Client: What is the target, and where does the binder sit?

Consultant: It is a carboxypeptidase regulatory-like domain-containing protein from Micrococcaceae. The site spans strands, loops and a helical stretch, mixing hydrophobic patches, exposed backbone and several arginines.

Client: Here is the target: MISGPEDVTMAVWGANGPIEIGANLTVRVGALSRRGESLVGRTVRVVESGGKEVARGALGEEAWPGTALLWTTIVVPVPSEPGLHSWEAHVDASTLAFSIAAVPVPAHALRVLMINTTNLENTPLPGVHVRAGHYAATTDETGRAELSVPKGTHTLHAWKQGYGRVATTMEVHADVEISLATEVLADKDPQYVREHWL

And the starting 78-residue minibinder: SEEKYKKLLIDLLKAYKIQADTVMNSISSEKEEKEFLGKFDVKEFLKVFKEAEKYFSLEEIKEEVDLDNILEIIIYNR

A model of the two together, with the target as the first chain:
């Protein structure tokens, strides 16, 4: 039996990556009753950091593909203050925090090549999540990702499950290309995590 | 019914997978990493996961739900 103080489990889609100030953001909120009860038509409220409701909607009759989460689309205004904002979705007494990154318009390309050096083989590494501040991309099958970032100092982070995390700081004053390397680490292997943490 | 309960457990794990994906896609800096990872409720996930293990093997769960980002959050929070 699943027990807890909250009767509704939620998920939020569409709040990924930076959103330009002056735009609206479309998010999707999904919900599933831990008691198996119907949530059709249940009100979803979106609440900003200070507790003010900024939008609301009602859960539909359709589940999100591949899930049992009934969902709705909610359009929210992007906060005018630059930076990271922690907002909440509410259904009944249950809440789920999520983040909105409000940013100015980016100016320059930051092109990243990820190299897998495992076993001294220097091969492209696809599927690496690459971030510079609020800007993000994932490397393609050639090991490349491109971020659009404003000028200034950025710390670039790269991660992929099972590999060592890499970070580097750089100044961006024009389009930039950079190569980063990583390798497989045994202690981040999913089998190791299952055996020690799950 | 047991079949309805088993389906509910899988559906709940799918919701946590989406939460973890959102968290991992929001990590933006070392300064903010701990704050972001804290938005994923590992304790509540583990309650559902351990209940699901009463009815499913890990392989059966992984066939239904991609746990990669959840596992990364757990590892990163060590």
């Amino acid at each position: 039996m699943i027990s807890g103080p909250e009767d509704v489990t939620m998920a939020v889609w569409g709040a990924n990556g930076p959103i330009e100030i002056g735009a609206n953001l479309t998010v999707r909120v999904g919900a599933l009753s831990r008691r198996g009860e119907s949530l059709v038509g249940r009100t979803v409220r979106v609440v900003e950091s200070g507790g003010k409701e900024v939008a609301r909607g009602a859960l539909g009759e359709e589940a999100w593909p591949g899930t049992a989460l009934l969902w709705t689309t909610i359009v929210v205004p992007v906060p005018s203050e630059p930076g990271l904002h922690s907002w909440e979705a509410h259904v009944d007494a249950s809440t789920l925090a999520f983040s909105i990154a409000a940013v100015p318009v980016p100016a320059h390309a930051l092109r990243v090549l990820m190299i897998n050096t495992t076993n001294l083989e220097n091969t492209p590494l696809p599927g690496v999540h690459v971030r510079a501040g609020h800007y993000a991309a994932t490397t393609d099958e050639t090991g490349r990702a491109e971020l659009s970032v404003p000028k200034g100092t950025h710390t670039l982070h790269a991660w992929k499950q099972g590999y060592g995390r890499v970070a580097t700081t750089m100044e961006v004053h024009a389009d930039v290309e950079i190569s980063l390397a990583t390798e497989v680490l045994a202690d981040k292997d999913p089998q190791y995590v299952r055996e020690h943490w799950l | 019914s047991e079949e309805k309960y088993k389906k509910l457990l899988i559906d709940l794990l799918k919701a946590y997978k989406i939460q973890a994906d959102t968290v991992m896609n929001s990590i933006s800096s070392e300064k903010e990493e701990k704050e972001f990872l804290g938005k994923f409720d590992v304790k509540e996930f583990l309650k559902v996961f351990k209940e699901a293990e009463k009815y499913f093997s890990l392989e059966e769960i992984k066939e239904e739900v991609d746990l990669d980002n959840i596992l990364e959050i757990i590892i990163y929070n060590r």

Consultant: All structures and outcomes here come from computation, not measurement. Each round mutates the template, meaning the best binder so far.

Client: We begin with Glu44 to Lys and Glu51 to Gln. Glu44 forms a salt bridge with target Arg34, and Glu51 rests against target Ile2.

Consultant: The pair is expected to reduce affinity greatly. No reliable pose emerges, possibly because lysine repels Arg34.

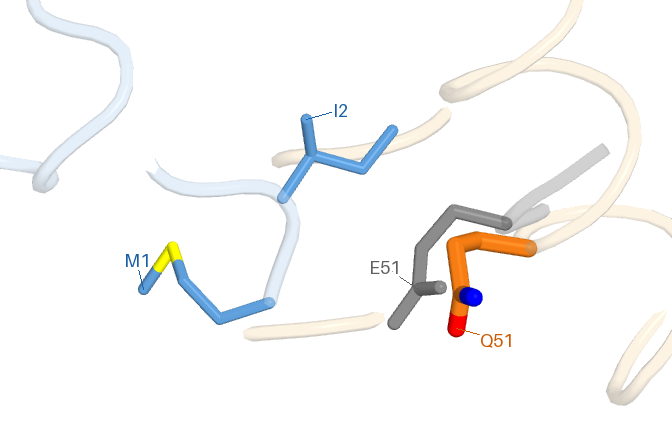
Glu51 to Gln beside target Met1 and Ile2, with the old side chain gray, the new one orange and target residues blue. Throughout, dashed lines are the polar contacts of just the one model drawn; the text follows the consensus of the predictions, so the two can differ.

Client: What about Gln19 to Glu and Phe49 to Met? Gln19 hydrogen-bonds to the target's Met10 backbone, while Phe49 contacts its Leu198.

Consultant: That is computed to be strongly unfavorable, with no dependable pose. Glutamate lacks glutamine's hydrogen-bond donor, which that backbone may need.

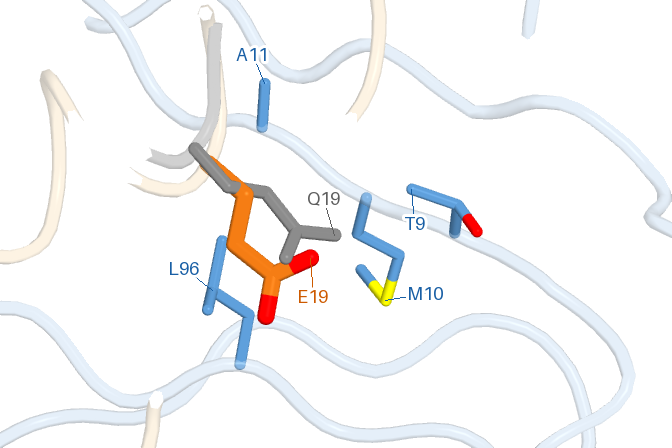
Gln19 to Glu near target Met10 and Leu96.

Client: Next come Tyr16 to Leu, Thr22 to Asn and Ile27 to Val. On the target, Tyr16 touches Thr9 and hydrogen-bonds to Arg34, Thr22 bonds to Val12's backbone, and Ile27's backbone bonds to Arg131.

Consultant: These are expected to enhance affinity greatly, and all enter the template. Leu16 keeps only the Thr9 contact, the other two retain their bonds, and binder Glu32 gains a salt bridge to target Arg165. The fit may be easier, but no single mutation can take credit.

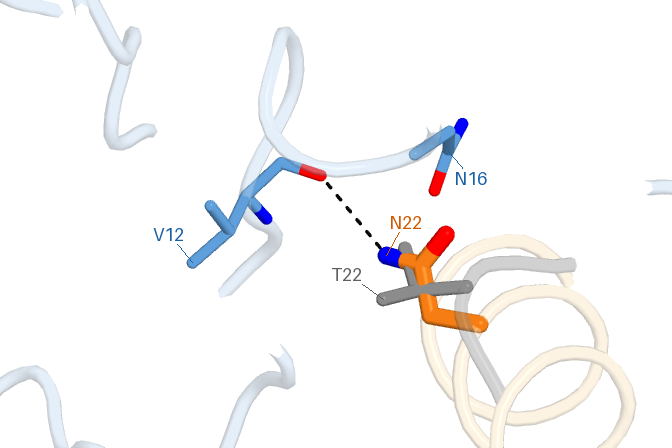
Thr22 to Asn near target Val12 and Asn16.

Client: And Val48 to Lys with Glu59 to Gln? Val48 grazes target Ile2, and Glu59 pairs with target Arg194.

Consultant: The result is computed to be unfavorable. The binder shifts and neither replacement holds a contact, so the lost salt bridge may matter.

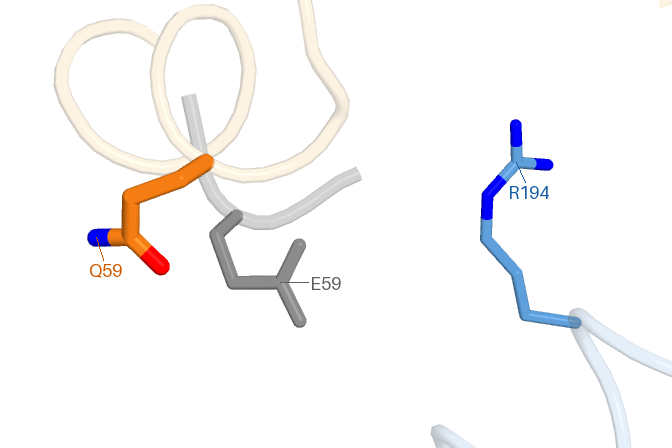
Glu59 to Gln beside target Arg194.

Client: How about Leu9 to Phe, Asp21 to Asn and Glu72 to Ile? Leu9 meets target Ile2, Glu72 meets target Gln161, and Asp21 has no regular partner.

Consultant: Expected affinity falls sharply, and no trustworthy pose remains. Phenylalanine might crowd Ile2, or isoleucine might suit polar Gln161 poorly.

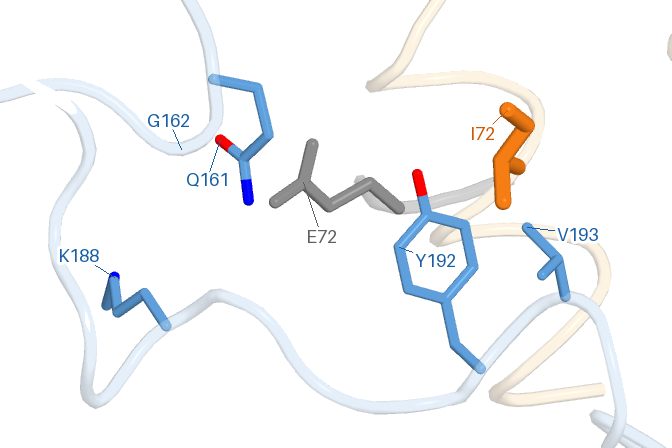
Glu72 to Ile, overlaid on the earlier pose, near target Gln161 and Lys188.

Client: Take Glu72 to Ile with Ser28 to Asp and Ser29 to Phe. These loop serines brush target Arg131 and His157, respectively.

Consultant: This is expected to reduce affinity. In a shifted pose, Asp28 and Ile72 lack steady contacts, while Phe29 only skims the target. Binder Leu9 and Leu12 lose some packing, a plausible cost.

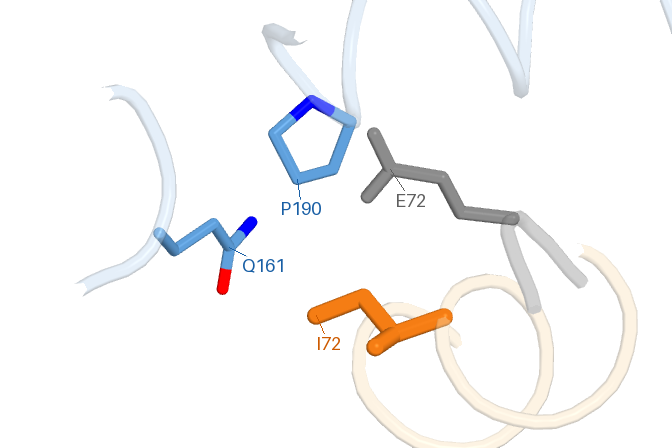
Glu72 to Ile near target Gln161 and Pro190, with the old binder overlaid on the new pose.

Client: What of Asp11 to Trp and Ile75 to Thr? The originals lie against target Ala68 and Trp197, respectively.

Consultant: They are computed to be highly unfavorable, leaving the pose uncertain. The new tryptophan may be too bulky, and threonine offers Trp197 less hydrophobic surface.

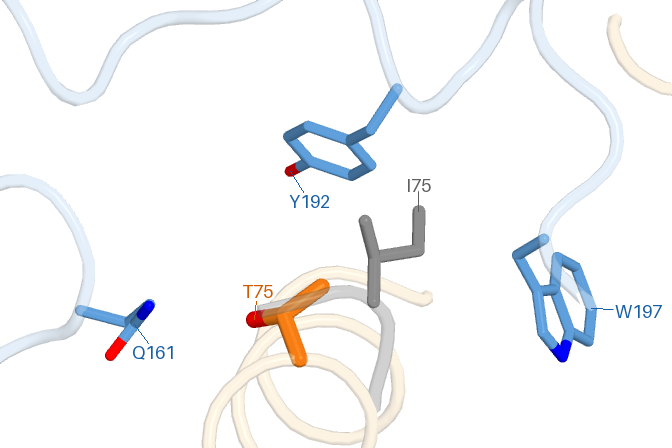
Ile75 to Thr, overlaid on the earlier pose, near target Tyr192 and Trp197.

Client: And Leu9 to Gly with Ile73 to Pro? Leu9 covers target Ile2, while Ile73 has no lasting contact.

Consultant: A large loss of affinity is expected. Pro73 reaches target Trp197 as the binder moves, but Gly9 loses Ile2. Both replacements tend to destabilize helices, which probably contributes.

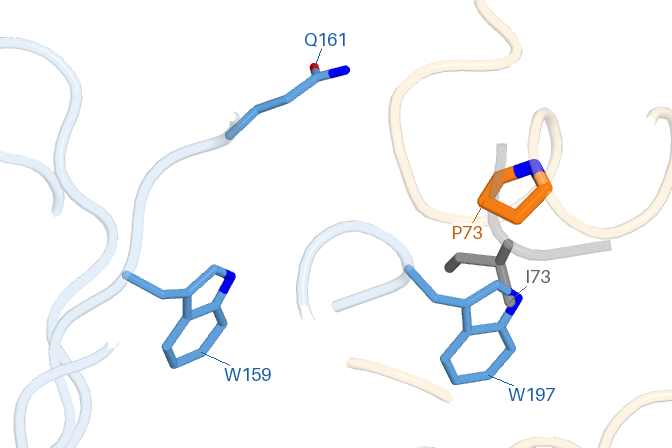
Ile73 to Pro near target Trp159, Gln161 and Trp197.

Client: Consider Glu30 to Lys, Glu44 to Arg and Leu71 to Val. On the target, Glu30 grazes Arg165, Glu44 pairs with Arg34 and Leu71 contacts Trp197.

Consultant: The set is computed to be very unfavorable, without a credible pose. Positive charges facing arginines are a likely problem, and valine may fall short of Trp197.

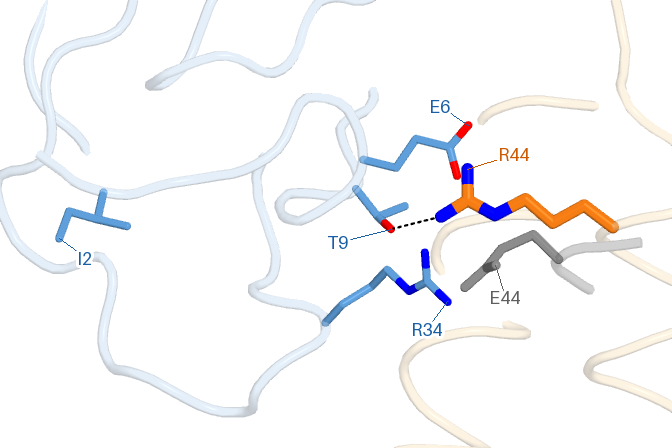
Glu44 to Arg near target Thr9 and Arg34.

Client: What about Ser28 to Asp, Lys62 to Ile and Asn69 to Tyr? Ser28 skims target Arg131, Asn69 skims target Gln161, and Lys62 holds no contact.

Consultant: They are expected to reduce affinity. Tyr69 settles against Gln161, Asp28 brushes target His157 and Ile62 stays free. These contacts don't explain the decline.

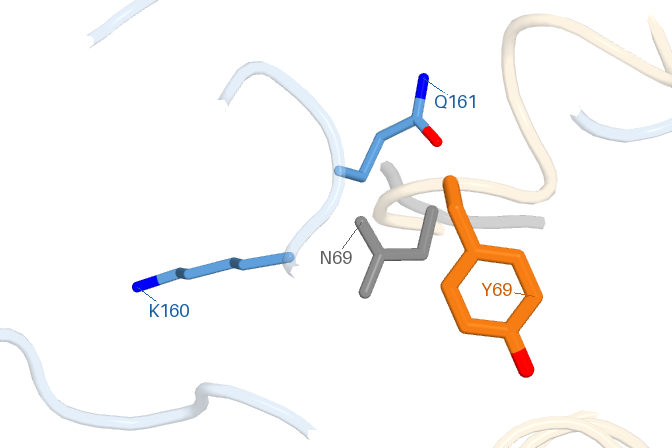
Asn69 to Tyr beside target Lys160 and Gln161.

Client: Then Leu58 to Glu, Glu59 to Ala and Glu72 to Asn? Leu58 brushes target Arg194, Glu59 pairs with it, and Glu72 touches target Gln161.

Consultant: This round is computed to be strongly unfavorable. Glu58 takes over the salt bridge and Asn72 meets target Trp159, but binder Leu16 leaves target Thr9. Relocating the charge may pull the binder out of register.

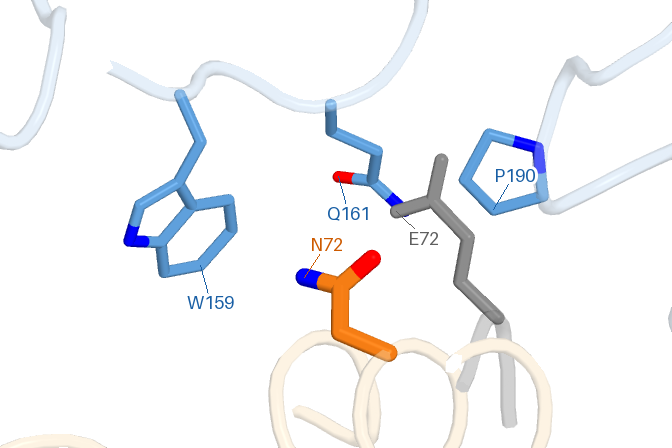
Glu72 to Asn near target Trp159 and Gln161, with the old binder overlaid on the new pose.

Client: In the fifth helix, how do Glu72 to Phe, Ile73 to Asp and Tyr76 to Ile fare? Glu72 touches target Gln161, Tyr76 touches target Lys188, and Ile73 is free.

Consultant: Expected affinity drops. The pose changes, with Phe72 on target Leu198, Asp73 paired with target Arg194 and Ile76 disengaged. The new contacts apparently fail to compensate.

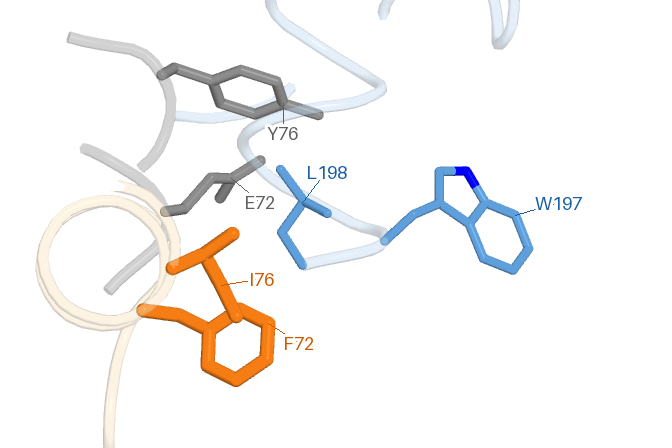
Glu72 to Phe and Tyr76 to Ile near target Trp197 and Leu198, with the old binder overlaid on the new pose.

Client: And Leu58 to Phe, Glu59 to Gln and Glu72 to Lys, where the originals face target Arg194 and Gln161?

Consultant: That is computed to be unfavorable. All three lose contact as the binder shifts. Removing acids beside this arginine-rich surface may be responsible.

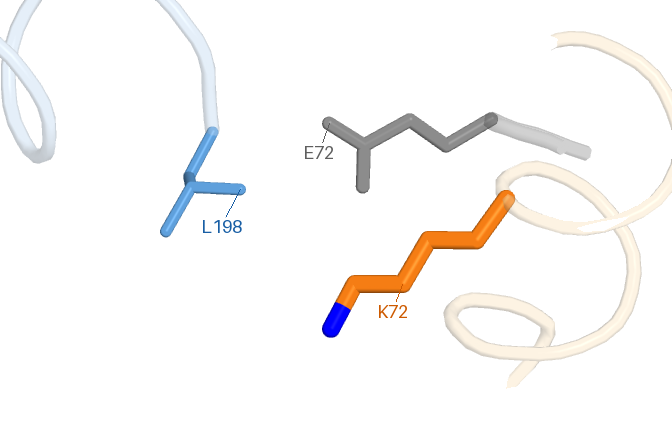
Glu72 to Lys near target Leu198, with the old binder overlaid on the new pose.

Client: Next are Leu12 to Glu and Ser29 to Tyr. Leu12 nestles among target Thr9, Leu32 and Arg34, and Ser29 grazes target His157.

Consultant: These are expected to reduce affinity substantially. Glu12 pairs with Arg34 but loses Leu32, Tyr29 gains packing, and binder Asn22 loses its backbone bond. Partly burying a charge may cost more than the salt bridge returns.

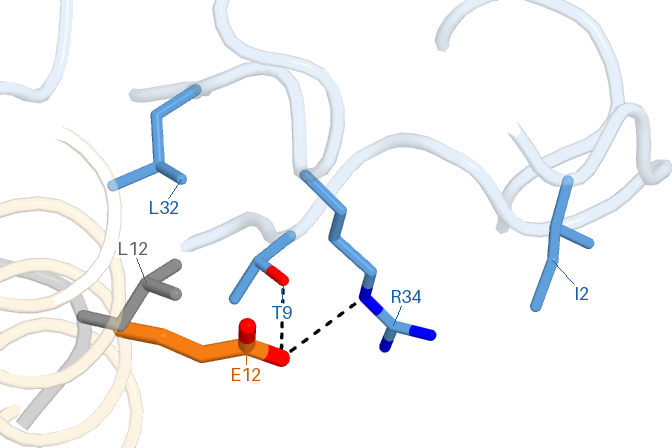
Leu12 to Glu among target Thr9, Leu32 and Arg34.

Client: What of Lys14 to Arg and Lys47 to Met? Lys14 skims target Gly66, and Lys47 contacts target Ile2.

Consultant: Expected affinity is essentially unchanged, so the template stays. Both contacts persist and Met47 also reaches target Arg34, perhaps offset by binder Leu9 leaving Ile2.

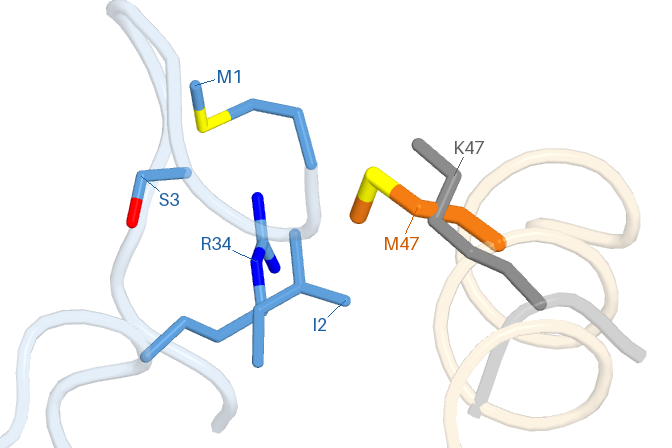
Lys47 to Met near target Ile2 and Arg34.

Client: How about Val23 to Ile and Met24 to Ser? Val23 has no steady partner, and Met24 brushes target Arg131.

Consultant: The pair is computed to be favorable and joins the template. Neither holds a contact, but the pose shifts: binder Ile18 gains target Thr67 and Leu69, while binder Leu8 trades target Leu32 for Gly36. The benefit is probably indirect.

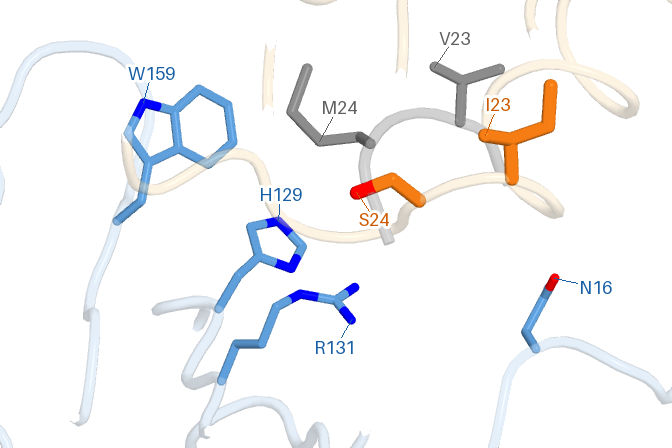
Val23 to Ile and Met24 to Ser near target Arg131 and Trp159.

Client: And Leu16 to Tyr with Ser26 to Asn? Leu16 rests on target Thr9, and Ser26's backbone bonds to target Arg131.

Consultant: They are expected to reduce affinity greatly. The binder moves, Tyr16 swaps Thr9 for a hydrogen bond to target Arg34, and Asn26 loses the backbone bond. Either loss could contribute.

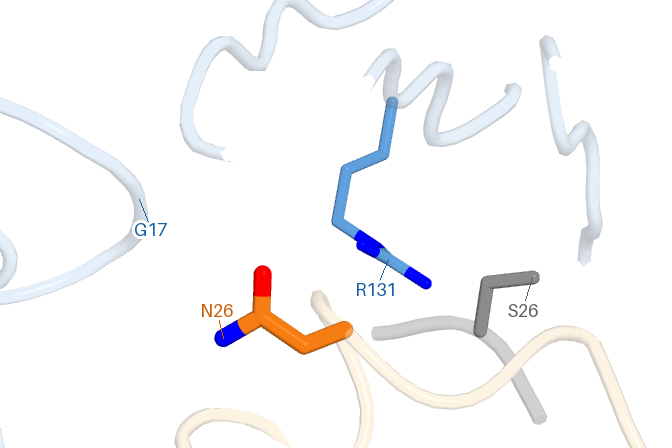
Ser26 to Asn near target Gly17 and Arg131, with the old binder overlaid on the new pose.

Client: Which design is best overall?

Consultant: The one carrying Tyr16 to Leu, Thr22 to Asn, Val23 to Ile, Met24 to Ser and Ile27 to Val. Its interface is confidently modelled, and its predicted affinity far exceeds the start's: SEEKYKKLLIDLLKALKIQADNISNSVSSEKEEKEFLGKFDVKEFLKVFKEAEKYFSLEEIKEEVDLDNILEIIIYNR

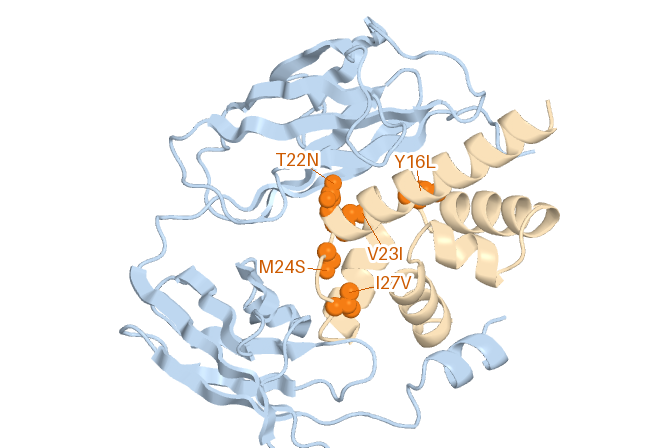
The final complex, with the target pale blue, the binder pale orange and mutated side chains as orange spheres.

Client: So what does this target want?

Consultant: The predictions favor a first helix with an aliphatic face: binder Leu8, Leu9, Leu12, Ala15, Leu16 and Ile18. Alongside it, the amides of Gln19 and Asn22 bond to the target's backbone at Met10 and Val12. They also favor an acid at binder position 44 for target Arg34, loop backbone available to target Arg131, and a hydrophobe like binder Leu71 against target Trp197.

They lean against positive charges facing the target's arginines, a charge at binder position 12 or 19, and glycine or proline within helices. Every round replacing binder Glu59 or Glu72 is computed to be unfavorable too, though neither holds a steady contact in the final model. Because the mutations come in groups, these individual preferences remain inferences.